Side-chain changes in a nanobody directed at a FAS1-like dehydratase domain

The target, a FAS1-like dehydratase domain-containing protein from Propionibacteriales, had the sequence: MPITAEHVGRRYPDTPEYVVSRAKIAEFAAALGDDNPAYAGDHPIAPPTFAAVIAAQAWGALFSDAELGLALNRIIHGEQNFTFHRPLTDGDAVISRLTIEKVRNRGQMDWITVLVDLTVDGQTVCESRSTLMHTREASHD

The starting binder, a 115-residue nanobody, had the sequence: QVQLQESGGGLVQPGGSLRLSCAASGSTSGINLEGWYRQPPGKQREWVATILLLGFTKYADSVKGRFAISRDNAKNTVYLQMNDLKPEDTAVYYCNAFSLDYTSWGQGTQVTVSS

Modelled complex:
Amino acid sequence: MPITAEHVGRRYPDTPEYVVSRAKIAEFAAALGDDNPAYAGDHPIAPPTFAAVIAAQAWGALFSDAELGLALNRIIHGEQNFTFHRPLTDGDAVISRLTIEKVRNRGQMDWITVLVDLTVDGQTVCESRSTLMHTREASHD
Amino acid sequence: QVQLQESGGGLVQPGGSLRLSCAASGSTSGINLEGWYRQPPGKQREWVATILLLGFTKYADSVKGRFAISRDNAKNTVYLQMNDLKPEDTAVYYCNAFSLDYTSWGQGTQVTVSS
């Protein structure tokens, strides 16, 4: 069944814990070509966009939900917003949770806003909001 | 685990163009960014360009304005369009895929820019 406004507020289970590591921060910063010293040293913070990488773990449940009819190969990622209460740092044990926040259907297109809440020790560190545009397959009997 | 296969390398004259391709096969879920690196003769591998899940791109200063990275999600393929090639662009070019669980590299494709 296709995703509709009836699915708004659907909340998916917590992801497995992901522990942010100094080594992974360094790999990510290098892949951005960003040599900001805050991303290196003894107590590095992660570049802000690292939150998108962690939040993506929560999207698996969305695409595995057989009721929604979503396919990753028919998704275009639109607007992306982050709200940080603090930077992610080396050692953070992050648990993420996805909620469907908004759905709009228009023709063969679904416009979906997902919220991923990134928590450490039960406290929100970052809220990641993503707008996805999904193209349905053509209907047939 | 994803496997990456580069193609499109070769010999080209200064000022010429090449397009490199990096086809991903296997499990591509969880890949959040892809990029190109190069290893010039006798030098360490250096970063060239990156494309993120959101379509955001970044380039090394040495290639900015001449190279363009892009992704075709339907084909699981990342491209590097290289224009106005210079002898200093001679290198083995590697594609790379990053996820939280792993980082994968291709085997490399040779680009040679000479008169």

The site comprised helical stretches of the target around Lys24–Leu32 and Thr49–Trp59, bordered by loops and by strands carrying Tyr18, His77 and Gln80. Residues are numbered sequentially along each chain, without an antibody numbering scheme. All structures and outcomes here were computed, and no affinity was measured. Each variant was made from, and compared with, the best design so far, termed the parent.

1. The first variant combined p.Leu33Ser in CDR1 with p.Phe98Arg in CDR3. Leu33 had rested against target Phe28 and Ala31, and Phe98 against target Lys24, Glu27, Phe28 and Val53. The pair likely made the nanobody a looser binder, and the parent was kept. The variant could not be placed reliably on the target. Polar side chains may have been poorly suited to the nonpolar surface around target Phe28.

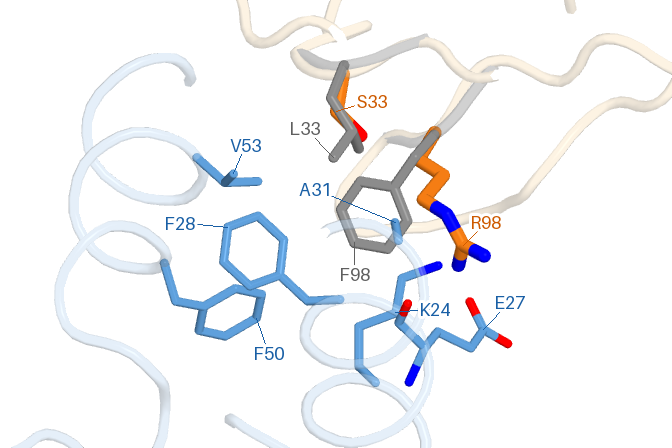
The p.Leu33Ser and p.Phe98Arg variant laid onto the parent's pose near target Lys24, Glu27, Phe28 and Ala31, with old side chains gray, new ones orange and target residues blue. Here and below, any dashes link polar atoms that lie close in one sampled model; the discussion ignores those that don't recur across predictions.

2. The change p.Leu53Phe replaced a CDR2 leucine that touched target Trp59. With it introduced, predicted affinity rose, and the variant became the parent. Phe53 retained that contact and also reached target Ala56 and Leu72, suggesting that the ring covered this hydrophobic patch more fully.

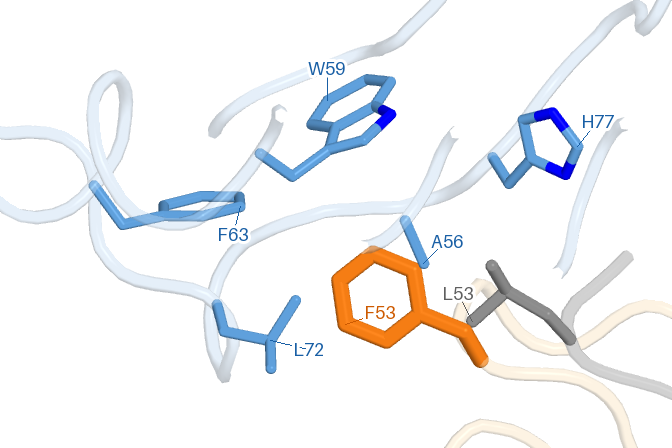
The p.Leu53Phe change beside target Ala56, Trp59 and Leu72.

3. In CDR3, p.Tyr102Phe removed the hydroxyl from a residue that only grazed target Lys24. With this change in place, the binder matched the parent in predicted affinity, and Tyr102 was retained. Phe102 was equally peripheral, so the hydroxyl probably mattered little. Binder Phe56 gained contacts with target His77 and Gln80, to no evident benefit.

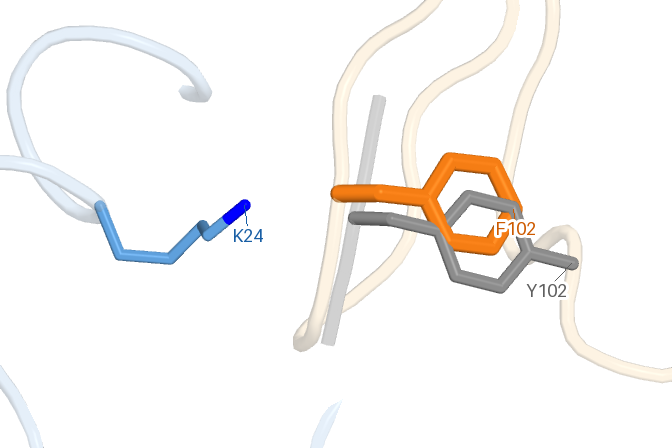
The p.Tyr102Phe change beside target Lys24.

4. The changes p.Asn32Leu and p.Phe98Trp were made together. Asn32, in CDR1, had touched target Val53, while Phe98 lay among target Lys24, Glu27, Phe28, Phe50 and Val53. Compared with the parent, the pair was predicted to enhance affinity greatly, and both were carried forward. Leu32 offered target Val53 a nonpolar partner. Trp98 kept the earlier contacts and added a hydrogen bond to target Glu27, presumably through the indole NH that phenylalanine lacks. Either change could have contributed.

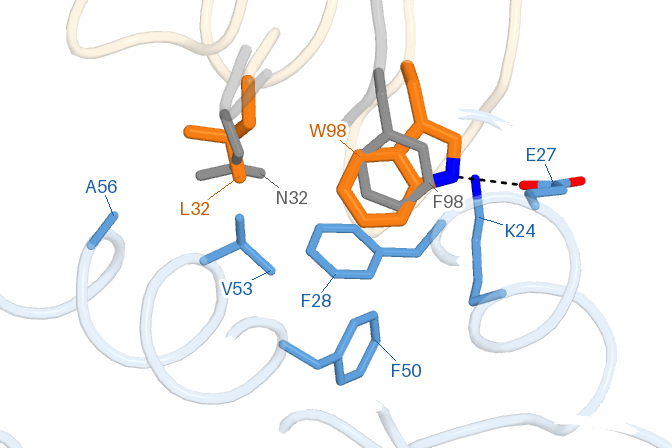
The p.Asn32Leu and p.Phe98Trp changes among target Lys24, Glu27, Phe28, Phe50 and Val53.

5. This variant paired p.Gly30Ser in CDR1 with p.Leu54Phe in CDR2. Gly30 had no consistent target contact, whereas Leu54 touched target Trp59 and His77. In silico, affinity improved greatly over the parent, and both changes were adopted. Ser30 also stayed clear of the target, but Phe54 settled against target Thr49, Ala52, His77 and Gln80, and binder Leu52 now met target Phe28 and Thr49. A ring bridging helix and strand was a plausible explanation, although an indirect effect of Ser30 could not be excluded.

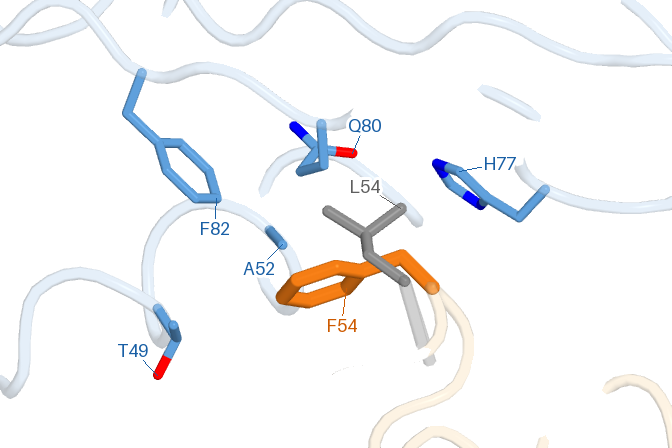
The p.Leu54Phe change near target Thr49, Ala52, His77 and Gln80, with the old binder laid onto the new pose.

6. The changes p.Leu32Asn and p.Phe53Leu restored the starting residues at these positions. Leu32 had touched target Val53, and Phe53 now spanned target Ala52, Ala56, Trp59 and His77. If both were introduced, binding was expected to weaken greatly, so the parent stood. Asn32 still met target Val53, but Leu53 only brushed the alanines, and binder Leu52 lost its contacts. The loss of ring coverage fitted variant 2, though the polar Asn32 may also have been costly.

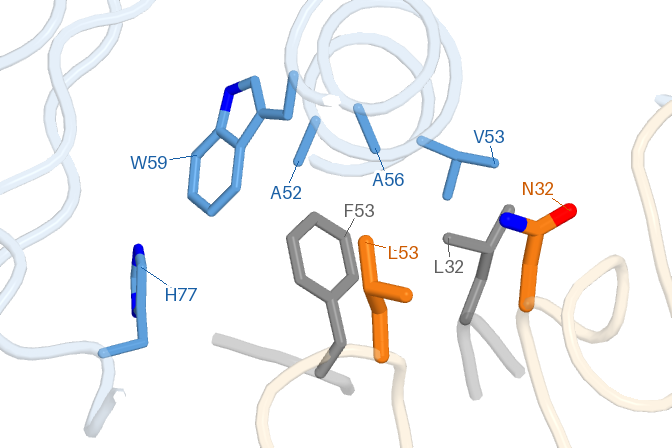
The p.Leu32Asn and p.Phe53Leu changes near target Ala52, Val53, Ala56, Trp59 and His77.

7. In CDR3, p.Trp98Leu was combined with p.Leu100Trp. Trp98 had contacted target Lys24, Phe28 and Val53 and hydrogen-bonded to Glu27. Leu100 had nestled among target Tyr18, Lys24, Phe50, Val53 and Gln57, with its backbone bonded to that lysine. The exchange likely made a far looser binder and was discarded. No dependable model of the complex emerged, hinting that the large and small side chains were not interchangeable.

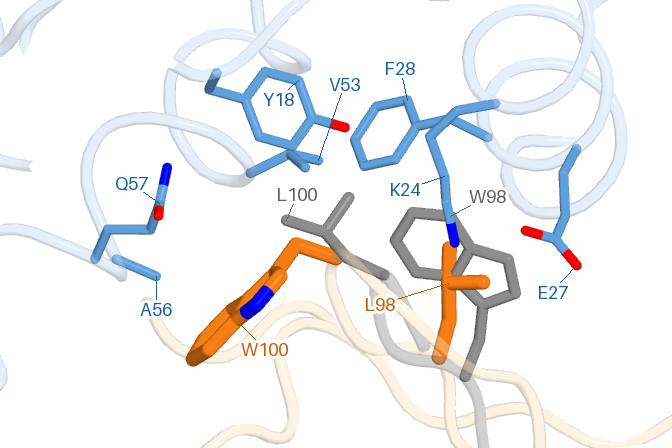
The p.Trp98Leu and p.Leu100Trp changes near target Tyr18, Lys24, Glu27, Phe28 and Val53.

8. The change p.Ser29Ile altered a CDR1 residue that skimmed target Leu72, while p.Leu100Val shortened the side chain lying between target Tyr18 and the Phe50–Gln57 stretch. With both introduced, computed affinity fell, and neither was kept. Ile29 engaged target Leu72, but Val100 retained only target Tyr18 and the backbone bond to Lys24. Valine was probably too short to fill the pocket.

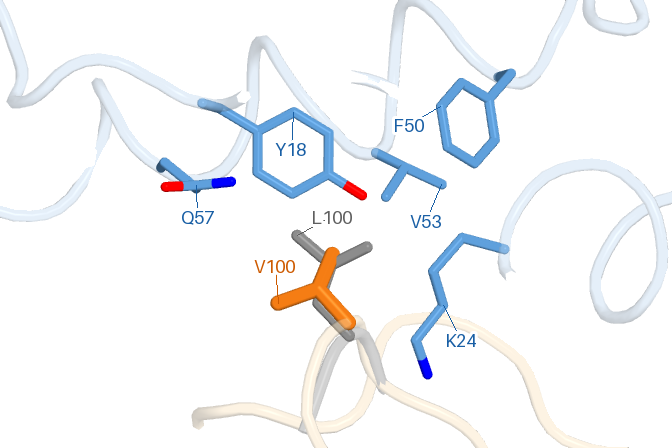
The p.Leu100Val change among target Tyr18, Lys24, Phe50, Val53 and Gln57.

9. The single change p.Phe54Trp enlarged the ring touching target Thr49, Ala52, His77 and Gln80. With it in place, the binder was predicted to underperform the parent, which was retained. Trp54 no longer contacted target Gln80, and binder Leu52 lost target Thr49. The indole may have been too bulky to sit as the phenyl ring had.

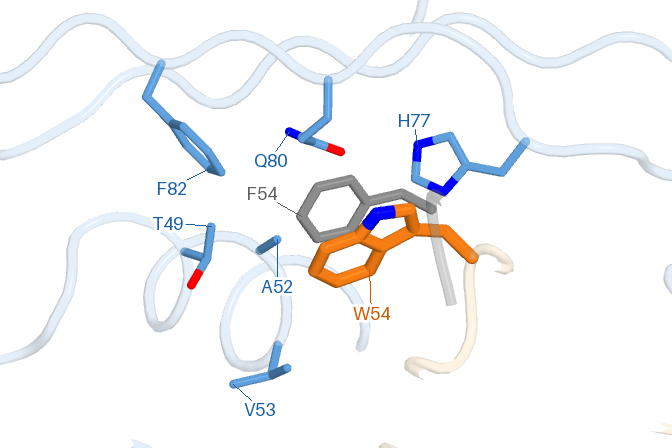
The p.Phe54Trp change near target Thr49, Ala52, His77 and Gln80.

10. The changes p.Leu32Val and p.Phe53Thr shrank the residue facing target Val53 and the one covering target Ala52, Ala56, Trp59 and His77. Compared with the parent, they were predicted to reduce affinity, and they were dropped. Val32 kept its contact, whereas Thr53 made only a glancing approach to target His77. Uncovering the hydrophobic patch was a likely cause, though the changes were not separated.

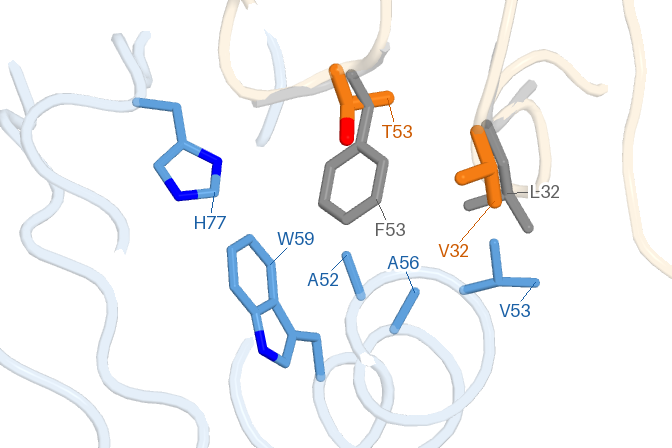
The p.Leu32Val and p.Phe53Thr changes near target Ala52, Val53, Ala56, Trp59 and His77.

11. In CDR2, p.Thr50Val replaced the hydroxyl of a residue hydrogen-bonded to the backbone of target Ala31. In silico, affinity was on par with the parent, and Thr50 stayed. Val50 could not form that bond but leaned against target Leu32, so a nonpolar contact apparently compensated for the polar one.

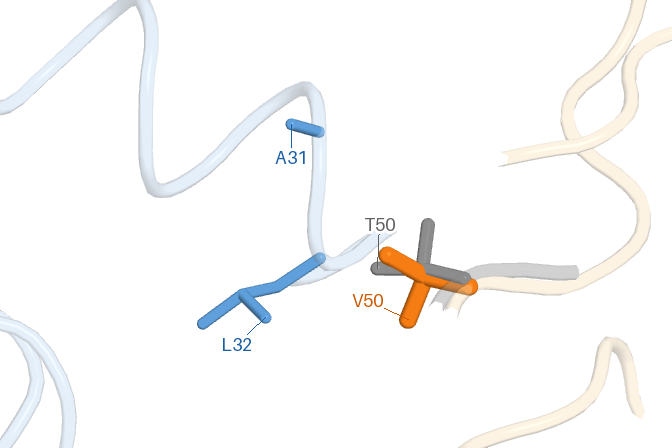
The p.Thr50Val change beside target Ala31 and Leu32.

12. This variant carried p.Leu32Phe, facing target Val53, and p.Phe54Tyr, facing target Thr49, Ala52, His77 and Gln80. If both were introduced, binding was predicted to weaken sharply, and the parent remained. Phe32 additionally reached target Ala56, but Tyr54 lost target Thr49 and Gln80, and binder Leu52 disengaged. Added bulk at either position may have displaced CDR2.

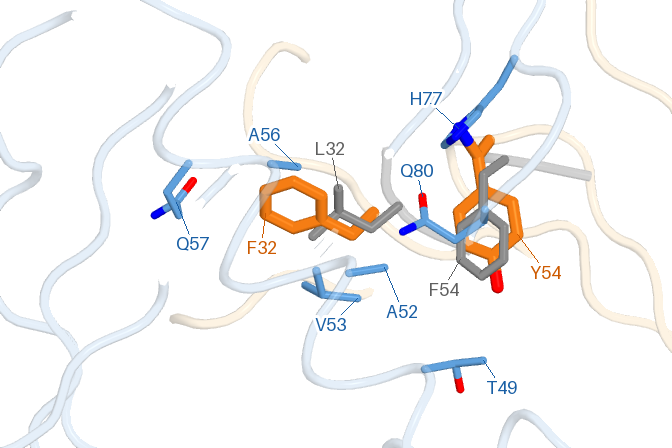
The p.Leu32Phe and p.Phe54Tyr changes near target Thr49, Ala52, Val53, Ala56, His77 and Gln80.

13. The change p.Leu52Ser affected the CDR2 residue lying against target Phe28 and Thr49. It likely made a looser binder and was not adopted. Ser52 formed no lasting target contact, and neighbouring binder Phe53 lost target Ala52 and His77. The leucine therefore seemed both to cover nonpolar surface and to support its loop.

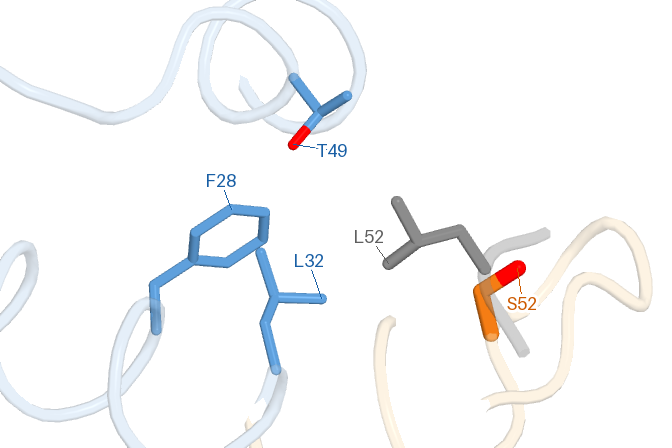
The p.Leu52Ser change near target Phe28, Leu32 and Thr49.

14. The change p.Leu33Ile, facing target Phe28 and Ala31, accompanied p.Leu100His, in the pocket of target Tyr18, Lys24, Phe50, Val53 and Gln57. With these introduced, modelled affinity fell, leaving the parent in place. Ile33 kept its contacts. His100 added hydrogen bonds to target Tyr18 and the backbone of Val53 but lost Phe50 and Gln57, while binder Trp98 lost target Phe28. The new bonds perhaps failed to repay the cost of burying a polar ring.

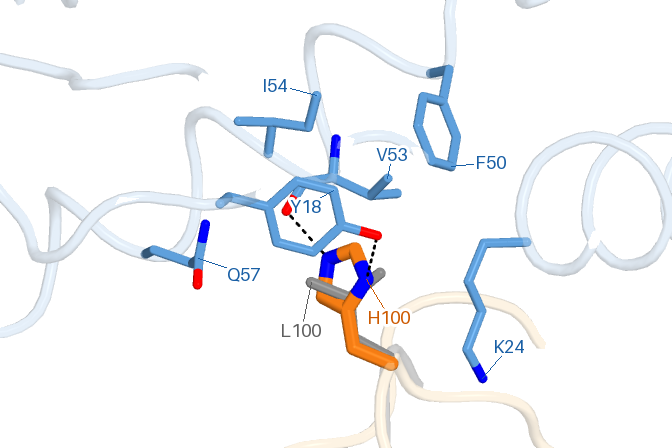
The p.Leu100His change among target Tyr18, Lys24, Phe50, Val53 and Gln57.

15. The changes p.Leu32Ile and p.Leu100Phe altered leucines that both touched target Val53, the latter within the pocket beside target Tyr18. With them in place, the binder underperformed the parent in the predictions and was set aside. Ile32 kept its contact. Phe100 held target Tyr18, Val53 and Gln57 but missed Phe50, and binder Trp98 lost target Val53. A rigid ring may have fitted less well than leucine, though Ile32 could have shared responsibility.

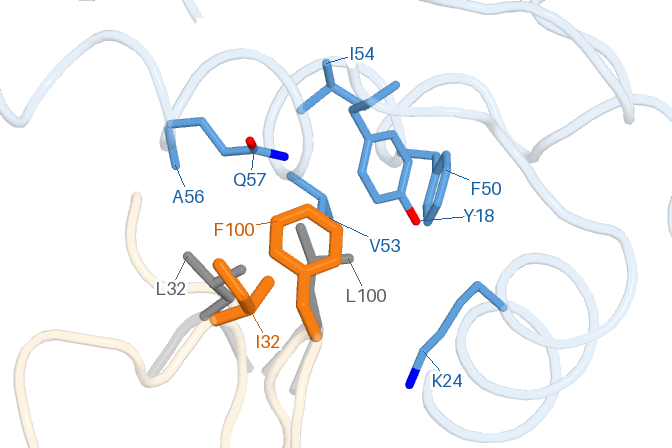
The p.Leu32Ile and p.Leu100Phe changes near target Tyr18, Phe50, Val53 and Gln57.

16. Here p.Trp98Leu was made alone, removing the indole that touched target Lys24, Phe28 and Val53 and bonded to Glu27. Compared with the parent, it was predicted to reduce affinity greatly, so Trp98 was kept. Leu98 touched only target Glu27, without the hydrogen bond, and a new bond from binder Thr103 to that glutamate evidently did not compensate. This loss could have accounted for much of the outcome of variant 7.

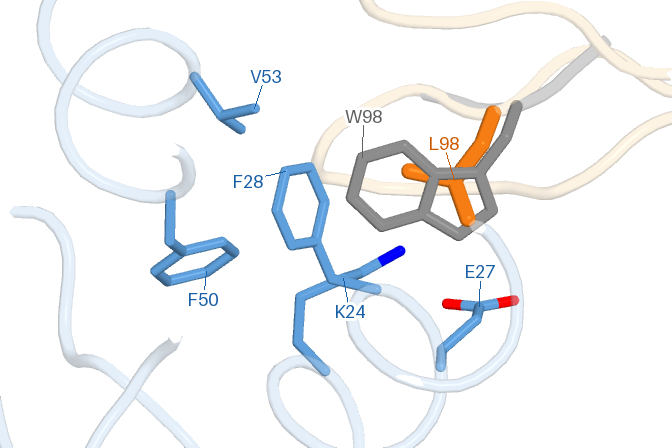
The p.Trp98Leu change among target Lys24, Glu27, Phe28, Phe50 and Val53.

17. In CDR2, p.Leu52Val was paired with p.Phe56Val. Leu52 had rested on target Phe28 and Thr49, while Phe56 only skirted target Leu32 and Thr49. In silico, affinity declined steeply relative to the parent, which was retained. Neither valine held a steady target contact, and binder Phe54 lost target Gln80. The decline exceeded that of variant 13, so Phe56 may have helped to shape the loop despite its marginal contacts.

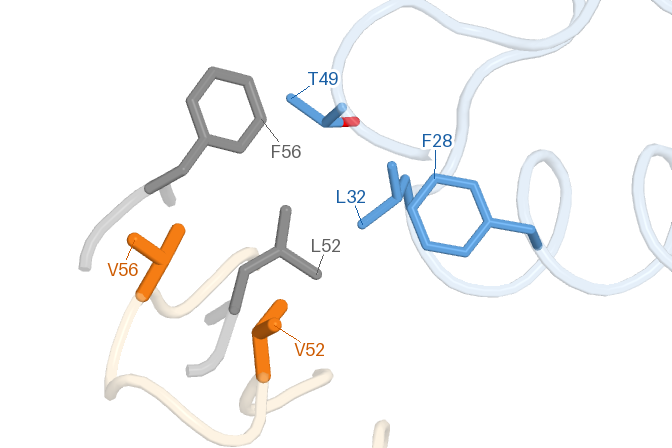
The p.Leu52Val and p.Phe56Val changes near target Phe28, Leu32 and Thr49.

The best design overall was variant 5, carrying p.Gly30Ser, p.Asn32Leu, p.Leu53Phe, p.Leu54Phe and p.Phe98Trp. It was predicted to bind far better than the starting nanobody, through a confidently modelled interface, and had the sequence: QVQLQESGGGLVQPGGSLRLSCAASGSTSSILLEGWYRQPPGKQREWVATILFFGFTKYADSVKGRFAISRDNAKNTVYLQMNDLKPEDTAVYYCNAWSLDYTSWGQGTQVTVSS

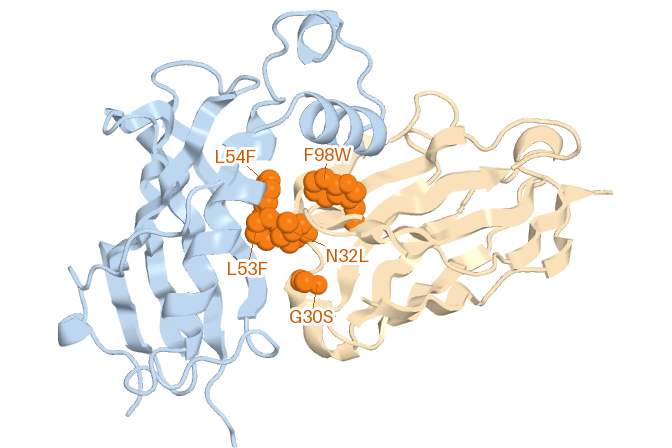
The whole final complex, with the target pale blue, the binder pale orange and side chains that differ from the start as orange spheres.

The predictions favored a largely hydrophobic interface carried by CDR2 and CDR3. In CDR3, position 98 was best served by tryptophan, which covered target Phe28 and Val53 while bonding to Glu27. Position 100 suited leucine beside target Tyr18 and Phe50, although its alternatives were tested only in pairs. In CDR2, the preferred arrangement was Leu52 against target Phe28 and Thr49, Phe53 over target Ala56 and Trp59, and Phe54 reaching target His77 and Gln80.

Leucines at binder positions 32 and 33 supplied further nonpolar contact, though neither was varied alone. Polar links lay around this core: binder Trp47 and Thr50 bonded to the backbone of target Ala31, binder Asn73 bonded to that of target Ile75, and binder Lys58 formed a salt bridge with target Asp34. Positions 50 and 102 tolerated conservative nonpolar replacements. The predictions argued against shrinking positions 52, 53 or 98, enlarging position 54 beyond phenylalanine, or placing polar side chains in the hydrophobic core, even where they made new hydrogen bonds.